Target: DUF6916 domain-containing protein from Actinomycetota (the sequence may represent one domain).

Target sequence: MDLATATAESFAPLVGEQLALRAPTGEAFDAVLVDVTQGPPGAGRDQFALLFVGGPTPPARQGVFEVAHPSLGRLEIFLVPLGPDGRGERYEAVFG

Starting minibinder sequence: QLRFKSKEEAKEFLRKKLRSDGIKDSDIDRVVENEDIFRKVMVAVYQGVPAELIREAIKELLQ

A model of the two together, with the target as the first chain:
Amino acid sequence: MDLATATAESFAPLVGEQLALRAPTGEAFDAVLVDVTQGPPGAGRDQFALLFVGGPTPPARQGVFEVAHPSLGRLEIFLVPLGPDGRGERYEAVFG
Amino acid sequence: QLRFKSKEEAKEFLRKKLRSDGIKDSDIDRVVENEDIFRKVMVAVYQGVPAELIREAIKELLQ
């Protein structure tokens, strides 16, 4: 998959599935894609967000993570840690 | 979305984008001239990461 052309629909089928993540520092862990949120229409790239839950505490710092799944191959995605909730550590990717 | 016919076209695109995000020319040069840094910054740009986060990412990558 090409990240430049990815849409919310590219990721929606993967909600509930585990993906392999690698932090900018090289730390690897699994996380579950728990939500895909569609934003308002934009002038350019579609606006949407991905929410991942998983990984160790303390969370990895923001930056470009490797994200891998058999359906996607390997992608690089900028993720921001949001802090934990009852499910574990959270990471958000915002596109738009 | 964005497709380039050459690496030079992609570099020129990134220079313009980073200048518009307020990145100084010397940092832009270092980003564009290092292929690993260039690739990672292009990921953030393609994704639409806000300029504040792009500036922080570049600062960390240029350390």
């Amino acid at each position: 998959m090409d990240l430049a052309t990815a849409t919310a629909e590219s990721f929606a089928p993967l909600v509930g599935e585990q993906l392999a993540l690698r932090a900018p520092t090289g730390e690897a862990f699994d996380a579950v894609l728990v939500d895909v949120t569609q934003g308002p229409p934009g002038a350019g790239r579609d606006q949407f967000a991905l929410l991942f839950v998983g990984g160790p505490t303390p969370p990895a710092r923001q930056g470009v993570f490797e994200v891998a799944h058999p359906s996607l191959g390997r992608l690089e995605i900028f993720l921001v840690p949001l802090g934990p909730d009852g499910r574990g550590e959270r990471y958000e990717a915002v596109f738009g | 979305q964005l497709r380039f016919k050459s690496k030079e076209e992609a570099k020129e695109f990134l220079r313009k984008k980073l200048r518009s995000d307020g990145i100084k020319d010397s940092d832009i040069d270092r980003v564009v001239e290092n292929e690993d840094i260039f690739r990672k910054v292009m990921v953030a740009v393609y994704q639409g990461v806000p300029a504040e986060l792009i500036r922080e990412a570049i600062k960390e990558l240029l350390q």

All structures, and all judgments of whether a replacement strengthened, weakened or maintained binding, were computed rather than measured.

## Mutant 1

Arg39Tyr/Lys40Gln/Glu60Asp was made in the starting binder, the first template. In helix 3, Arg39 had formed a salt bridge with target Glu76 and Lys40 had rested against target Val64; Glu60, in helix 4, had grazed target Arg61 and Gln62. Predicted binding was essentially unchanged, and the template was kept. Tyr39, Gln40 and Asp60 hydrogen-bonded to the target's Glu76, Val64 backbone and Gln62, respectively, and binder Pro50 met target Val94. These gains may have been offset by loss of the salt bridge and of the contacts from binder Val43 and Tyr46 to target Glu76 and Arg45.

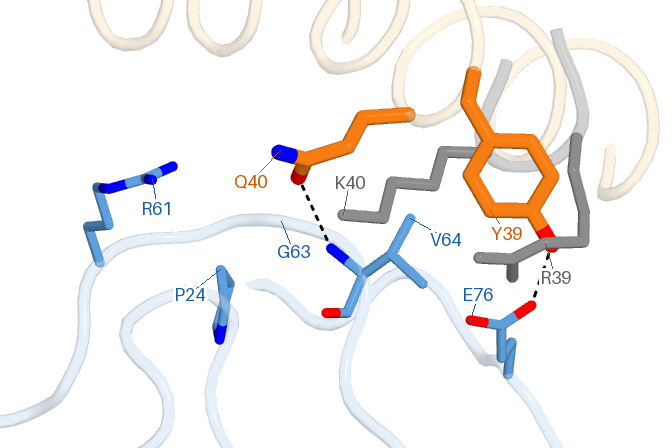
Arg39Tyr and Lys40Gln with target Val64 and Glu76, showing old side chains in gray, new ones in orange and target residues in blue. Throughout, dashed lines are the polar contacts of just the one model drawn; a bond that most other predictions lack is treated as absent in the text.

## Mutant 2

Val43Tyr replaced a helix 3 valine that lay against target Val64 and Glu76. Predicted binding was greatly reduced. The mutant could not be placed reliably on the target, possibly because a space suited to valine could not accommodate an aromatic ring.

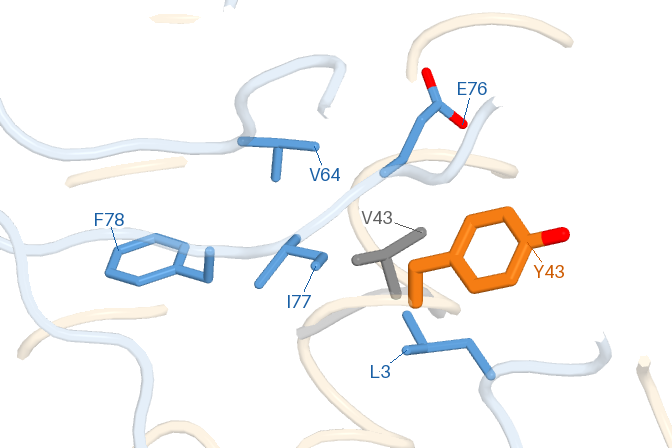
Val43Tyr with target Val64, Glu76 and Phe78.

## Mutant 3

Lys40Met/Gln47Glu/Glu60Gly altered the lysine beside target Val64, the glutamate near target Arg61 and Gln62, and Gln47 of helix 3. Gln47 had hydrogen-bonded to the target backbone at Phe78 and Val94, contacted Phe78 and Phe95, and made a main-chain hydrogen bond with target Gly96. The combination sharply reduced predicted binding. No dependable complex emerged. A negative charge against the target backbone was a plausible cause, although the replacements were not separated here.

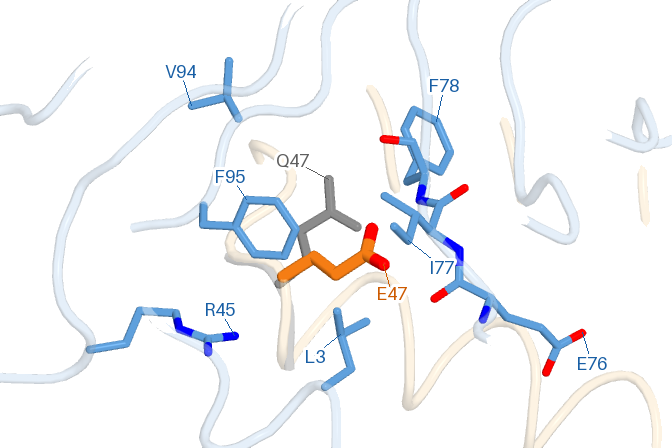
Gln47Glu, superimposed on the template's pose, with target Phe78, Val94 and Phe95.

## Mutant 4

Gln47Lys changed only the glutamine bonded to the backbone of target Phe78 and Val94. A large reduction in predicted binding followed, and the binder's position was uncertain. A neutral amide can both donate and accept hydrogen bonds, whereas lysine is charged and only donates, so it probably could not satisfy the same backbone groups.

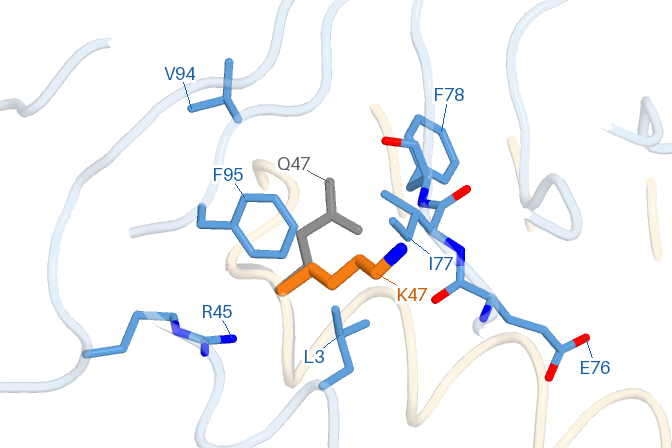
Gln47Lys, superimposed on the template's pose, with target Phe78, Val94 and Phe95.

## Mutant 5

Ala44Met lengthened a helix 3 side chain that had scarcely reached target Phe78. Predicted binding improved, and this mutant became the template. Met44 packed against Phe78, suggesting that its long, flexible, nonpolar side chain covered aromatic surface that alanine had left open.

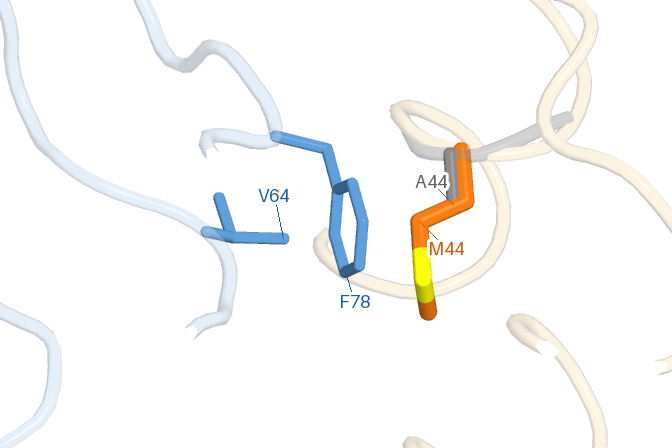
Ala44Met with target Val64 and Phe78.

## Mutant 6

Tyr46Leu/Val49Thr/Glu60Lys was introduced into the Met44 template. There, Tyr46 of helix 3 touched target Ala4 and hydrogen-bonded through its backbone to target Arg45, loop residue Val49 lay on target Phe78, and Glu60 formed a salt bridge with target Arg61. Predicted binding was reduced. Leu46 and Thr49 preserved the earlier contacts, but Lys60 found no stable partner. New links from binder Arg3 to target Asp2 and from the binder's Gln47 backbone to Arg45 did not compensate. The lost salt bridge or a polar hydroxyl beside Phe78 could each have contributed.

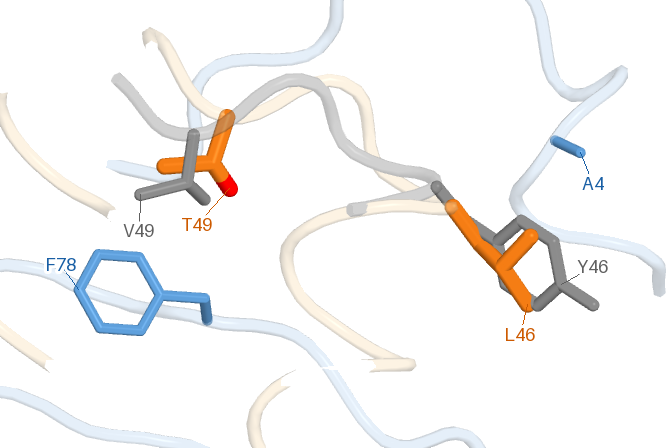
Tyr46Leu and Val49Thr with target Ala4 and Phe78.

## Mutant 7

Lys40His exchanged the lysine lying against target Val64 for a shorter, ring-bearing residue. The mutant showed reduced predicted binding. His40 still touched Val64, so the contacts did not explain the difference. Lysine's flexibility, or its positive charge near target Glu76, may have mattered.

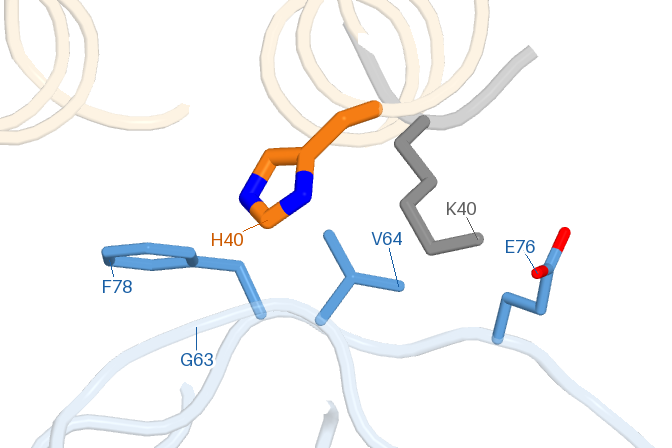
Lys40His with target Gly63, Val64 and Glu76.

## Mutant 8

Lys40Tyr put a larger aromatic residue at the same contact with target Val64. Predicted binding was reduced, even though Tyr40 touched target Gly63 as well as Val64 and hydrogen-bonded to the Val64 backbone. As with histidine, trading a flexible cation for a rigid ring may have carried a cost that the contacts did not reveal.

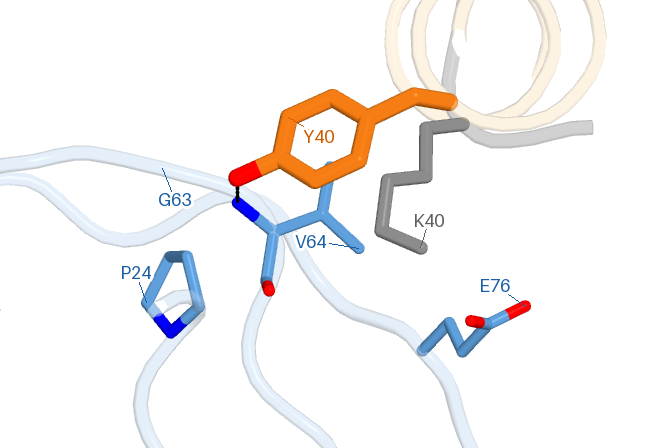
Lys40Tyr with target Pro24, Gly63, Val64 and Glu76.

## Mutant 9

Gln47Tyr substituted a phenol for the amide that engaged the backbone of target Phe78 and Val94. This greatly reduced predicted binding, and no reliable binding mode was obtained. Tyrosine can form hydrogen bonds, but its hydroxyl sits at the far end of a bulky ring and probably could not reproduce the amide's geometry.

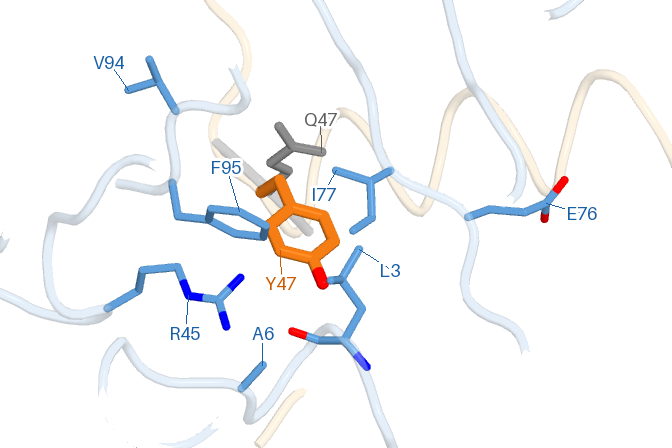
Gln47Tyr, superimposed on the template's pose, with target Ile77, Val94 and Phe95.

## Mutant 10

Val43Trp/Gly48Val/Glu60Leu replaced the valine against target Val64 and Glu76, a loop glycine in marginal contact with target Gly96, and the glutamate paired with target Arg61. Predicted binding was severely reduced. The model gave no trustworthy arrangement of the chains. Crowding by Trp43 would agree with the Val43Tyr result, but restricting the loop or removing the salt bridge could also have been responsible.

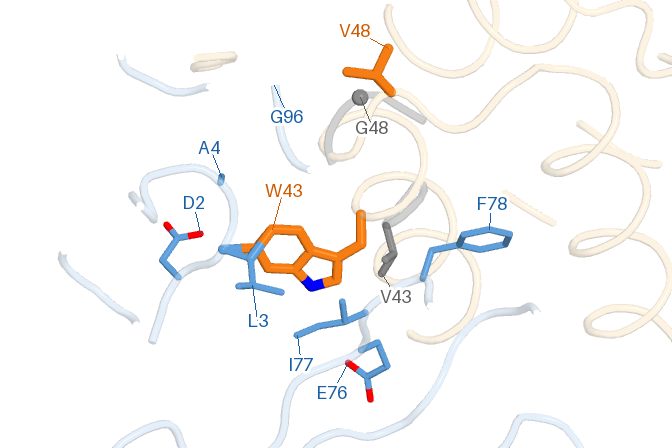
Val43Trp and Gly48Val with target Glu76, Phe78 and Gly96.

## Mutant 11

Gln47Val placed a short, branched residue where glutamine had contacted target Phe78, Val94, Phe95 and Gly96. The result was a large reduction in predicted binding, with no well-defined complex. Valine has no side-chain hydrogen-bonding groups, and its small size suggested that excess bulk alone could not account for the sensitivity of this position.

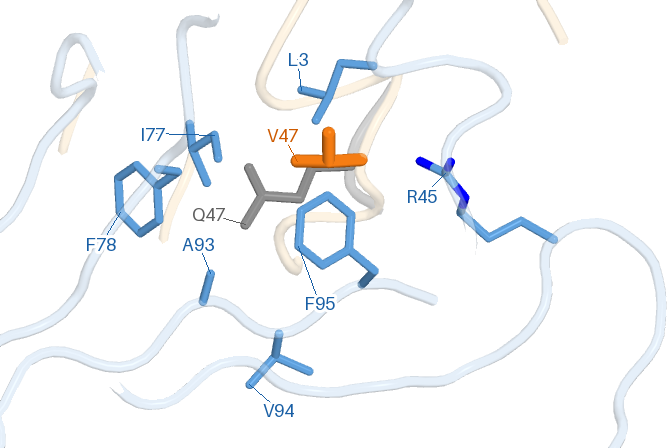
Gln47Val, superimposed on the template's pose, with target Phe78, Ala93 and Val94.

## Mutant 12

Gln47Phe introduced a nonpolar ring where glutamine had nestled against target Phe78 and Phe95. Predicted binding was greatly reduced. The binder's placement was unresolved; presumably any aromatic packing on offer could not make up for the hydrogen bonds to the target backbone.

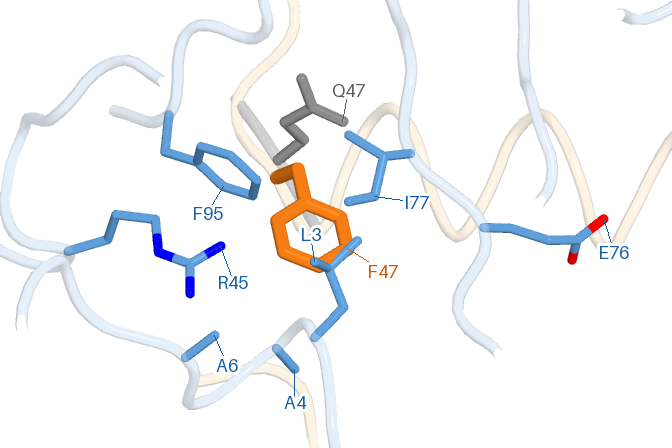
Gln47Phe, superimposed on the template's pose, with target Leu3, Ile77 and Phe95.

## Mutant 13

Leu53Asn converted a helix 4 leucine that contacted target Phe78 into a polar residue. The replacement reduced predicted binding. Asn53 remained against Phe78 and added a hydrogen bond to target Gln62, but that bond was probably worth less than leucine's hydrophobic cover of the ring.

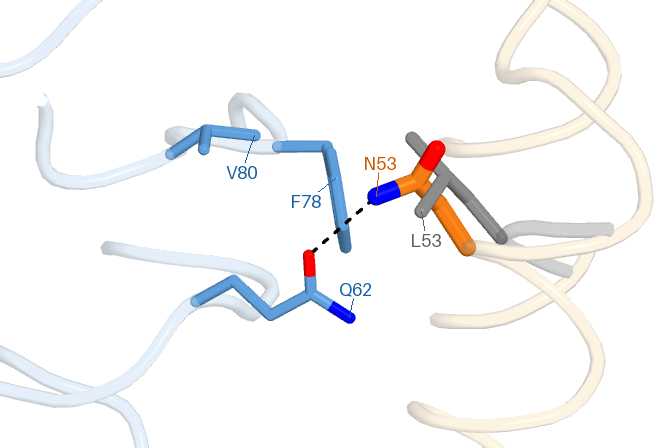
Leu53Asn with target Gln62, Phe78 and Val80.

## Mutant 14

Met44Ile exchanged the methionine on target Phe78 for a β-branched hydrophobic residue. Predicted binding was reduced. Ile44 touched both Val64 and Phe78 of the target, and binder Ala57 also came against Phe78, so the contacts offered no clear explanation. The longer, unbranched methionine may have conformed better to the ring.

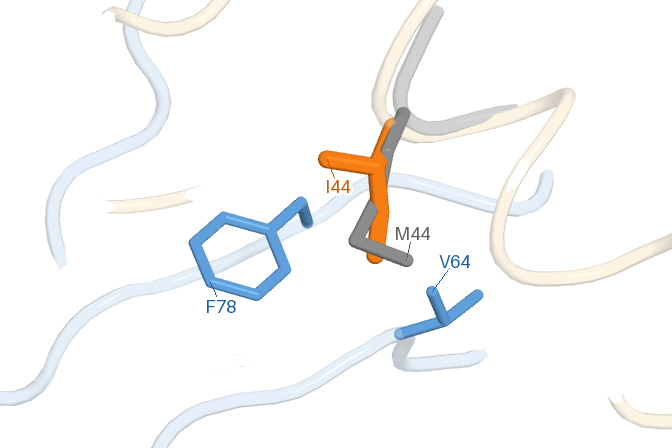
Met44Ile with target Val64 and Phe78.

## Mutant 15

Gln47Glu, now made alone, put a similarly shaped carboxylate in place of the amide bonded to the backbone of target Phe78 and Val94. Predicted binding was strongly reduced. Glu47 lay against target Ile77, Phe78 and Phe95 and kept the hydrogen bonds to Phe78 and Gly96, while binder Lys40 gained a salt bridge with target Glu76. The bond to Val94, however, was lost. A carboxylate cannot donate a hydrogen bond to a backbone carbonyl and is costly to bury, which likely explained why matching glutamine's shape was insufficient.

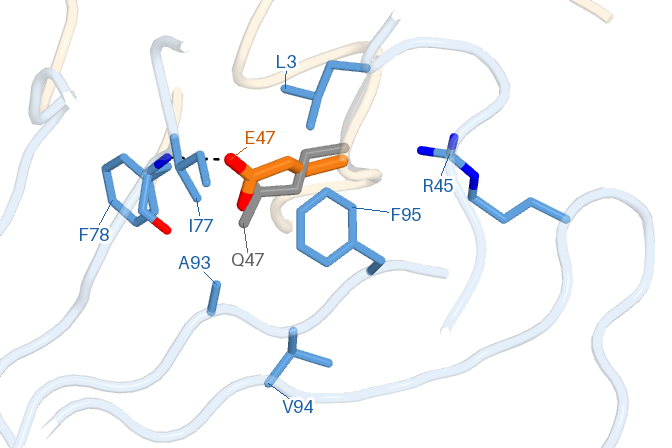
Gln47Glu with target Ile77, Phe78, Val94 and Phe95.

## Mutant 16

Tyr46Lys replaced the tyrosine that touched target Ala4 and whose backbone hydrogen-bonded to target Arg45. Predicted binding was improved, and the mutant, carrying Met44 and Lys46, became the template. Lys46 kept the backbone bond but lost the Ala4 contact in this model. Elsewhere, the binder's Gln47 backbone bonded to Arg45, and binder Ala57 and Glu60 settled against target Phe78 and Gln62, respectively. The benefit may therefore have come from a small adjustment in how the binder sat, since lysine itself gained no partner.

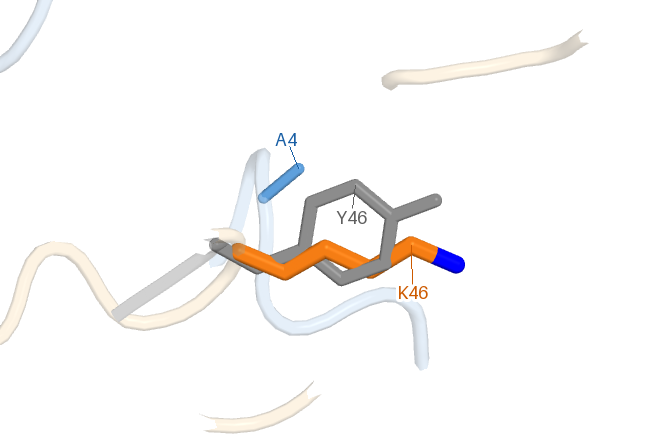
Tyr46Lys with target Ala4.

## Mutant 17

Asp36Glu/Glu56Ser/Ala57Gly was made in the Met44/Lys46 template. Asp36, in helix 3, had no persistent target contact; in helix 4, Glu56 only brushed target Gln62, and Ala57 rested on target Phe78. Together the replacements improved predicted binding, and all were retained. Ser56 hydrogen-bonded to Gln62, Gly57 made only slight contact with Gln62 and Phe78, and Glu36 still lacked a steady partner. Binder Leu53 now also reached target Val80. Smaller side chains may have let helix 4 approach more closely, but no single replacement could be credited.

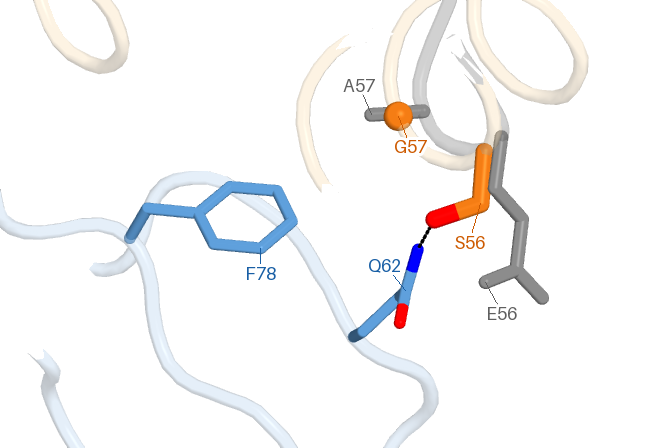
Glu56Ser and Ala57Gly with target Gln62 and Phe78.

## Final design

The best design overall was mutant 17, which differed from the start by Asp36Glu/Ala44Met/Tyr46Lys/Glu56Ser/Ala57Gly. Its predicted binding was greatly improved over that of the starting binder, and its interface was modelled with confidence.

Final minibinder sequence: QLRFKSKEEAKEFLRKKLRSDGIKDSDIDRVVENEEIFRKVMVMVKQGVPAELIRSGIKELLQ

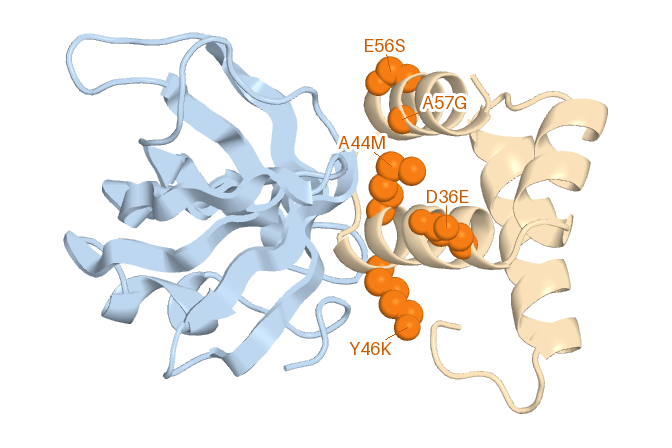
The final complex, with the target in pale blue, the binder in pale orange and side chains that differ from the start as orange spheres.

The predictions favored, above all, glutamine at binder position 47, where a neutral amide hydrogen-bonded to the target's strand backbone at Phe78 and Val94. Every charged, aromatic or aliphatic alternative tried there greatly reduced predicted binding. They also favored hydrophobic cover of target Phe78 by binder Met44, Val49 and Leu53, with the leucine extending to target Val80. Methionine was preferred to alanine or isoleucine at position 44, and leucine to asparagine at 53.

Against target Val64 and Glu76, the favored binder had a compact valine at 43, a flexible lysine at 40 and a salt-bridging arginine at 39, although Tyr39 and Gln40 were tolerated together with Asp60. At position 46, whose backbone engaged target Arg45, lysine was preferred to tyrosine, and it touched target Ala4 in the final model. Near target Gln62, the small binder residues Ser56 and Gly57 were favored as part of a set with Glu36, alongside the retained Glu60.

The predictions argued against replacing binder Gln47, placing large rings at 43, introducing a ring at 40 on its own, or trading nonpolar contact with target Phe78 for a peripheral hydrogen bond.